# Reading an antibody interface through its mutations

A glutamate sits beside a cluster of aromatic side chains on 3-deoxy-manno-octulosonate cytidylyltransferase from Gammaproteobacteria, the target of this antibody Fv. The structures and binding effects below are all computed rather than measured, so read each as a prediction.

Target sequence: MATLAVKIHEAKELFNPNVVKVLTDKDGYVLYFSRSVIPYDRDQFMGLKDMAKATLAEVYLRHVGIYAYRAGFIKKYVQWAPTQLENLEKLEQLRVLWNGERIHVELAKEVPAVGVDTVEDLEKCGRF

Starting antibody: VH: EVTLKESGPALVKPTQTLTLTCTFSGFSKSISSLLGGWIRQPPGKALEWLANIGVFGVKYYNPSLKNRLTISKDTSKNQVVLTMTNMDPVDTATYYCARGDDDILAVWGQGTMVTVSS VL: DIQMTQSPSSLSASVGDRVTITCLASEDINGALAWYQQKPGKAPKLLIYAADKLQSGVPSRFSGSGSGTDYTLTISSLQPEDFATYYCQQYDKTPWTFGGGTKVEIK

Predicted starting complex, target first:
Amino acid sequence: MATLAVKIHEAKELFNPNVVKVLTDKDGYVLYFSRSVIPYDRDQFMGLKDMAKATLAEVYLRHVGIYAYRAGFIKKYVQWAPTQLENLEKLEQLRVLWNGERIHVELAKEVPAVGVDTVEDLEKCGRF
Amino acid sequence: EVTLKESGPALVKPTQTLTLTCTFSGFSKSISSLLGGWIRQPPGKALEWLANIGVFGVKYYNPSLKNRLTISKDTSKNQVVLTMTNMDPVDTATYYCARGDDDILAVWGQGTMVTVSS
Amino acid sequence: DIQMTQSPSSLSASVGDRVTITCLASEDINGALAWYQQKPGKAPKLLIYAADKLQSGVPSRFSGSGSGTDYTLTISSLQPEDFATYYCQQYDKTPWTFGGGTKVEIK
């Protein structure tokens, strides 16, 4: 299974709970999705009075809710019960992580235009 | 380019069940991008959101209509289906299907007018 | 439910005028606001998403601004094709809700 992310360059975007943040391991597999800021920049953010003045490390990624997966995966997903994590975050993909399946993140240079189908490009990466 | 088209009856009698189908065309052979929602607009009135179904099949309903609505999808037919029970003349409206990633309704169908009268 | 109060309900303007439409949410919607244009007998067309992001293919004379509860759509120089009804919509929390609309008419 694969999905898409872009780098976050603006503090406004990073601190917006309607922007989904994603963390990956060194191989690009998802560690977690959250509406909270992840990772937390402890030394900078603890003393920050104005979040608009945050300086962003290069690690911050915005999730783009486009996925590629093999045909049988949806049959597996629909058999899994809703989880507390997915209900708290309001993020359907957390059920995938909860059940031990892996999601790979492909980086894009820019957010795809809303309503444009980019799934063919994601499928060509072969990370199902 | 993805396009959406609503289909269903133009006339429904009070108490009957309405079934509307949204058919996606120009859709890539993607397994995961079939998602959509339904919005209605009574003549001369504002838009009202009815329901959405996500990529993974999670369903969301307007609470004011929750007991009357069922949304589903059929990925083999590229269709999203809305069923609305116990129709009443106040439900007379144009019904639109729409889709968009990240909760944004970027692509809309042309709409289908449904009249509820005896 | 989040109520969306849109003002004015209608306005008259001339070609070339700067037009401003406002949308007030009953609670903070965290910038999850879209603007739509609708012409008679047509489906709504997305203009702006995320309060200030221009949808692909929408003319640059359209712009959005605002945060928290207060949002604005601006048309910098009104064109003949811009005479339509405009709706705001929040998508922060379900149920997603729309403003009552603003009809922009020829003066």

Binder residues are marked HC (heavy chain) or LC (light chain), and numbering is sequential along each chain. Each round mutates the current lead, which at first is the starting antibody.

## Round 1: HC F27→L / HC F56→Y

If we introduce HC F27→L / HC F56→Y, should we expect the binder to improve? No, expect a large decline, so the start remains the current lead.

HC F27 in CDR-H1 only grazes target D117, whereas HC F56 in CDR-H2 nestles among target M1, Y67, Y69, F73, Y77, E92, Q93 and V96. A hydroxyl may suit this largely nonpolar pocket poorly, but the variant cannot be placed reliably, so the cause stays open.

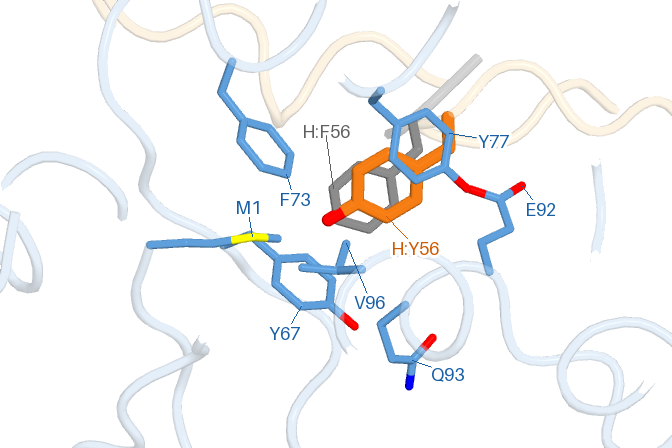
HC F56→Y is shown with the old side chain gray, the new one orange, and target residues including Y67, F73 and Y77 blue. The close-ups each come from a single predicted structure, whose polar contacts are dashed; the text counts only contacts that most of the models share.

## Round 2: HC I31→Y / LC T94→P

Will HC I31→Y / LC T94→P let the binder engage the target more strongly? No, it is predicted to engage less strongly, and both mutations are dropped.

HC I31 in CDR-H1 rests against target Y69 and A71, while LC T94 in CDR-L3 has no lasting contact. Tyrosine might crowd the interface, or proline might distort its loop. Without a dependable model of the complex, both remain guesses.

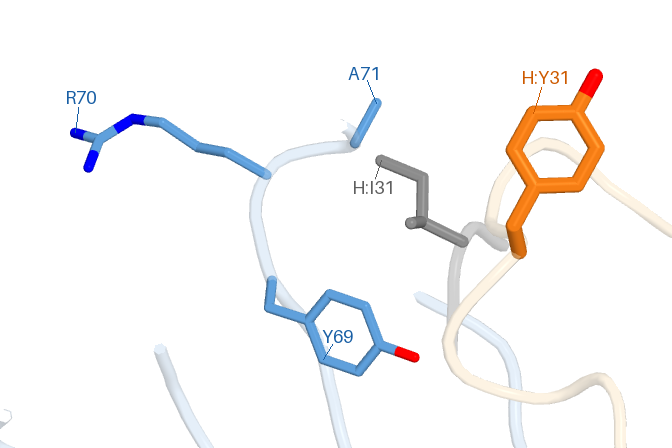
HC I31→Y is shown with target Y69, R70 and A71.

## Round 3: HC V55→K / LC N30→Y

If we swap in HC V55→K / LC N30→Y, does the binder hold onto the target any differently? Yes, its predicted hold is far weaker, and the current lead stays.

HC V55 in CDR-H2 touches target Y69. LC N30 in CDR-L1 lies against target P17 and makes a backbone hydrogen bond to target N16. No trustworthy pose emerges for the variant, though burying a charge or accommodating a bulky ring could each be costly.

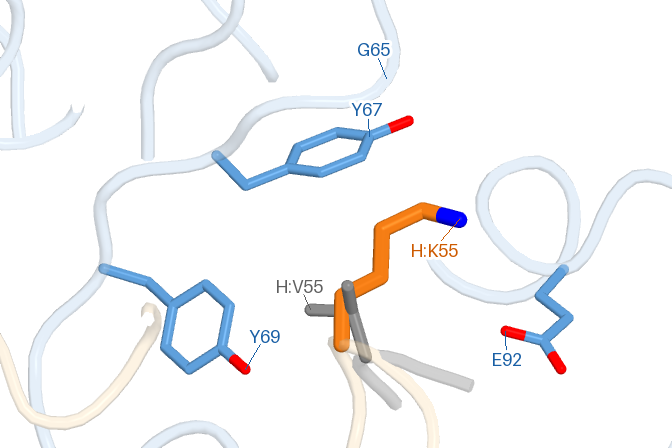
HC V55→K is shown with target G65, Y67, Y69 and E92.

## Round 4: HC S32→G / HC D102→E

Could HC S32→G / HC D102→E weaken the interaction? That is unlikely; predicted binding stays similar, and neither mutation is kept.

Glycine in CDR-H1 gives up serine's hydrogen bond to the target Y67 backbone and most of its packing. In CDR-H3, the longer glutamate keeps the bond to the target G65 backbone, meets target V64 and forms a salt bridge with target R62. Gain and loss may cancel.

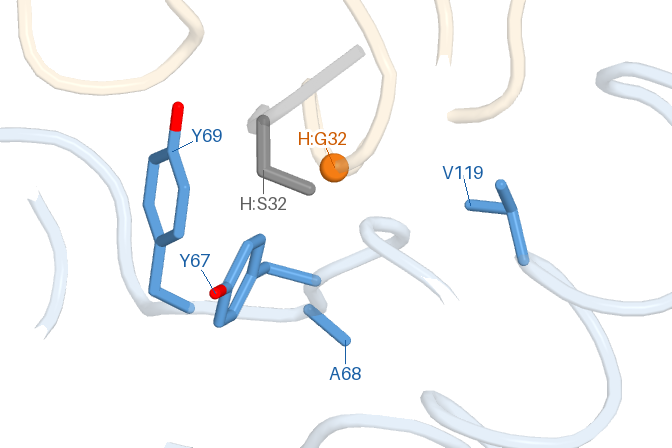
HC S32→G is shown with target Y67, A68, Y69 and V119.

## Round 5: HC D101→I / HC A106→Q

Does HC D101→I / HC A106→Q lose or gain affinity relative to the current lead? It gains predicted affinity, and both CDR-H3 mutations carry forward.

Where aspartate touches target I66, isoleucine lies against target V64, G65 and V114. Glutamine preserves alanine's contact with target V114. The pose shifts, and CDR-H1 loses contacts with target A71, D117 and V119. A hydrocarbon side chain plausibly suits this nonpolar patch better than a charge, although neither mutation is tested alone.

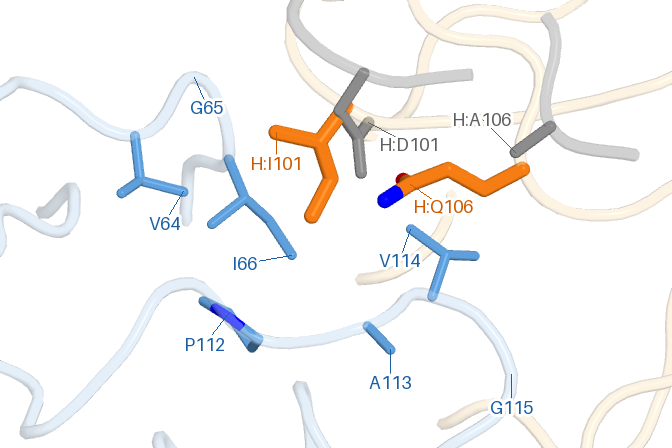
HC D101→I / HC A106→Q is shown with target V64, G65, I66 and V114.

## Round 6: HC V107→H / LC D92→T

If we introduce HC V107→H / LC D92→T, should we expect an improvement? No, expect no meaningful change, so the current lead stands.

In CDR-L3, threonine turns a glancing contact with target N18 into a hydrogen bond, and LC A32 also meets that residue. In CDR-H3, histidine only brushes target V114, where valine packs, and HC Q106 loses its contact there. These effects may offset each other.

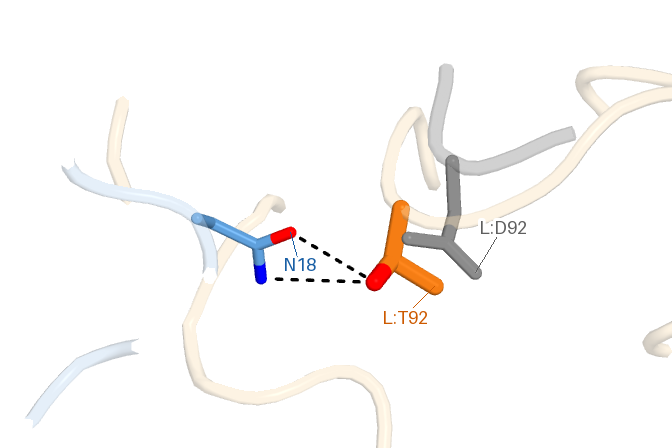
LC D92→T is shown with target N18.

## Round 7: HC S30→L / HC F56→L

Will HC S30→L / HC F56→L let the binder engage more strongly? No, modelled binding is about as strong, and the pair is set aside.

HC L30 in CDR-H1 reaches target E123, where serine has no stable contact. HC L56 stays in the pocket, losing target Y67, F73 and V96 but adding a backbone hydrogen bond to target E92, as does HC V55. The new contacts may compensate for a less completely filled pocket.

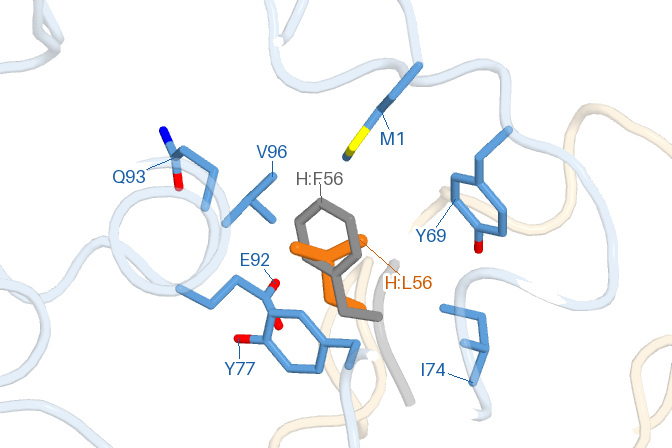
HC F56→L is shown with target M1, Y69, Y77, E92 and Q93.

## Round 8: HC F56→Y / LC D52→E

With HC F56→Y / LC D52→E swapped in, does the binder hold on any differently? Yes, it is predicted to hold far less well, and neither mutation is retained.

Glutamate in CDR-L2 preserves the salt bridge to target K12, and tyrosine keeps the pocket contacts except target Y69. Such small changes do not explain the drop. HC F56→Y also accompanies the steep decline in round 1, which suggests a cost for burying its hydroxyl without proving one.

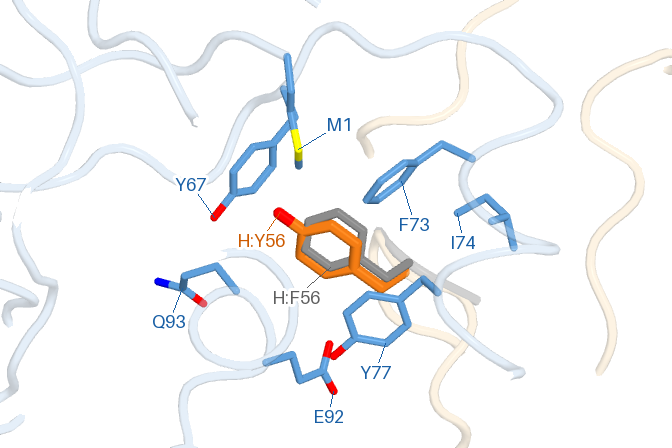
HC F56→Y is shown with target M1, Y67, F73, I74 and Y77.

## Round 9: HC V107→I / LC Q55→Y

Could HC V107→I / LC Q55→Y weaken the interaction? Probably not; it is expected to stay similar, leaving the current lead in place.

Isoleucine sits against target V114 as valine does, a conservative exchange of branched side chains. At LC position 55 in CDR-L2, neither glutamine nor tyrosine engages the target consistently in this pose.

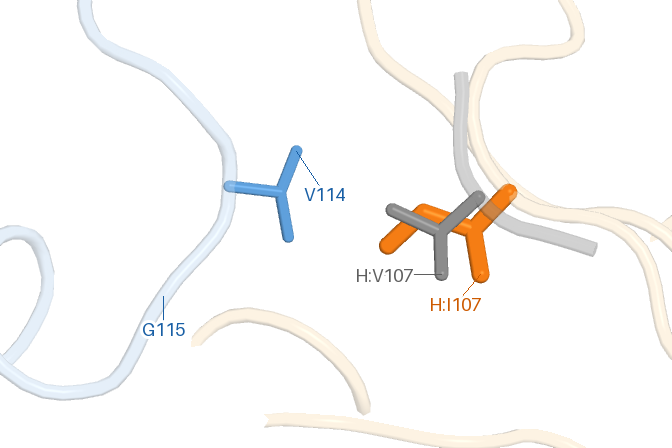
HC V107→I is shown with target V114 and G115.

## Round 10: HC V58→T / LC G31→D

Is affinity lost or gained with HC V58→T / LC G31→D? A gain is predicted, and this variant becomes the current lead.

Threonine resembles valine in shape but carries a hydroxyl. In CDR-H2 it keeps the packing against target E92 and adds side-chain and backbone hydrogen bonds to it, while HC V55 loses a backbone bond to target Y69. LC D31 in CDR-L1 just grazes target N16, where glycine has no regular contact. The bonds to the glutamate are the likelier explanation, though the mutations are not separated.

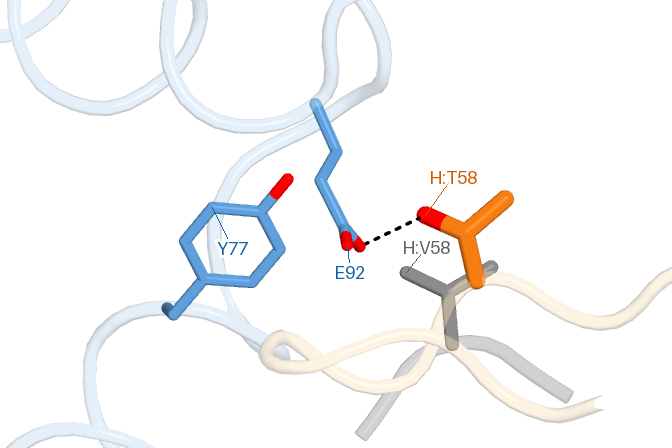
HC V58→T is shown with target Y77 and E92.

## Round 11: HC S33→I / HC F56→V

Should we expect HC S33→I / HC F56→V to improve the binder? No, expect a decline, so both mutations are dropped.

Isoleucine in CDR-H1 forfeits serine's packing against target Y67 and the hydrogen bond to its backbone. Valine still touches target Y77 and E92 but no longer reaches target M1, Y67, F73 or Q93. The salt bridge from LC D52 to target K12 also disappears. New hydrogen bonds to target R95 and Y69 apparently fail to compensate.

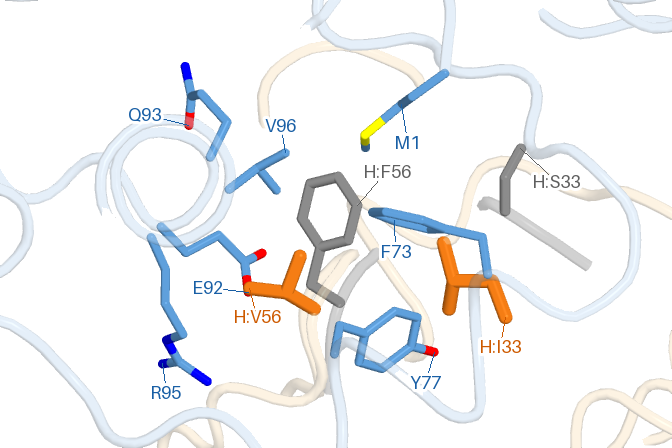
HC S33→I / HC F56→V is shown with target M1, F73, Y77, E92 and R95.

## Round 12: HC S30→L / HC G54→K

Will HC S30→L / HC G54→K let the binder engage more strongly? Yes, stronger engagement is predicted, and both mutations join the current lead.

Leucine settles against target E123, which serine only skims. Lysine in CDR-H2, like glycine, hardly meets target E92, but HC G57 gains a backbone hydrogen bond to it. The benefit could come from leucine's packing, a subtle adjustment of CDR-H2, or both.

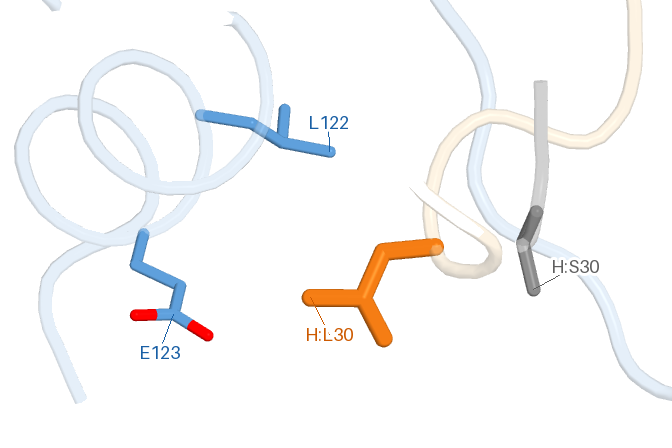
HC S30→L is shown with target L122 and E123, with the old binder laid onto the new pose.

## Round 13: HC G57→S / LC D92→T

If we swap in HC G57→S / LC D92→T, does the binder's hold change? Not really; it is computed to be much the same, and the current lead stays.

Serine in CDR-H2 loses glycine's backbone hydrogen bond to target E92. Threonine bonds to target N18 as aspartate does here, and LC I29 adds a backbone bond to that residue, perhaps balancing the loss.

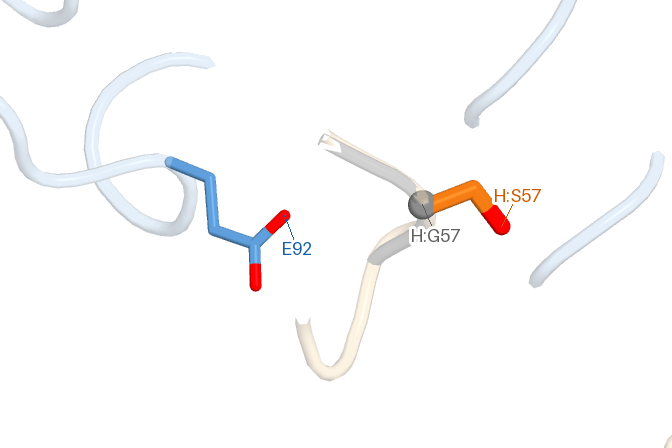
HC G57→S is shown with target E92.

## Round 14: HC F56→V / LC N30→Y

Could HC F56→V / LC N30→Y weaken the interaction? Yes, it is predicted to weaken it, and the pair is not kept.

Valine retains only target Y77 and E92 from phenylalanine's broad set of partners. LC Y30 preserves the backbone bonds to target N16 and N18 and the contact with target P17. An underfilled pocket is the likelier cause, consistent with round 11, although LC N30→Y also features in the decline of round 3.

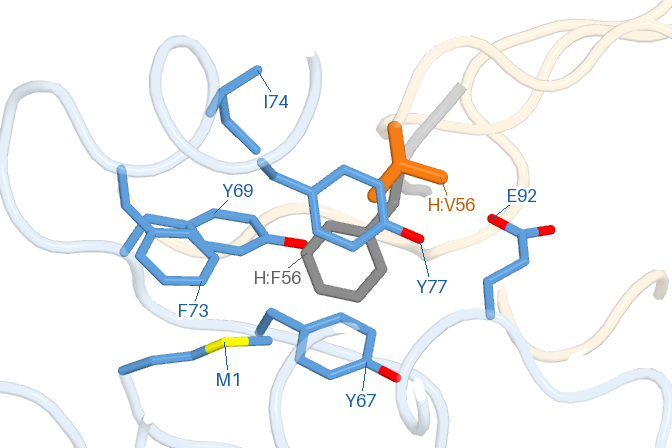
HC F56→V is shown with target Y67, Y69, F73, I74, Y77 and E92.

## The resulting design

The best design is the round 12 variant, carrying HC S30→L / HC G54→K / HC V58→T / HC D101→I / HC A106→Q / LC G31→D. It is predicted to bind far better than the start, and its interface is modelled with confidence.

Final sequence: VH: EVTLKESGPALVKPTQTLTLTCTFSGFSKLISSLLGGWIRQPPGKALEWLANIKVFGTKYYNPSLKNRLTISKDTSKNQVVLTMTNMDPVDTATYYCARGIDDILQVWGQGTMVTVSS VL: DIQMTQSPSSLSASVGDRVTITCLASEDINDALAWYQQKPGKAPKLLIYAADKLQSGVPSRFSGSGSGTDYTLTISSLQPEDFATYYCQQYDKTPWTFGGGTKVEIK

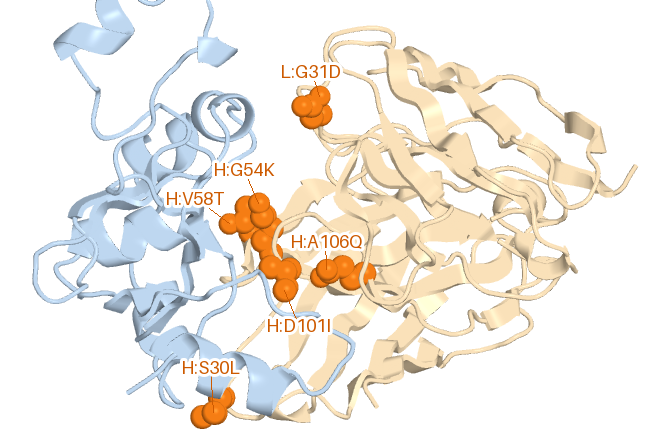
The whole final complex is shown with the target pale blue, the binder pale orange, and side chains that differ from the start as orange spheres.

## What this target wants from a binder

The predictions favor a large nonpolar side chain at HC position 56, filling the pocket around target Y67, F73 and Y77. Phenylalanine fits this role, and leucine appears tolerated alongside HC L30. Beside the pocket, target E92 takes hydrogen bonds from the CDR-H2 backbone and the small hydroxyl side chain of HC T58.

The favored designs also place hydrophobic HC I101 and HC V107 against target V114, and HC L30 against target E123. They retain polar links from HC D102 to the target G65 backbone, from LC N30 and LC D92 to the target loop around N18, and from acidic LC D52 to target K12.

The predictions argue most consistently against tyrosine or valine at HC position 56. They also suggest caution with lysine at HC position 55 and tyrosine at HC position 31 or LC position 30. Because every round pairs two mutations, each single-residue preference remains an inference.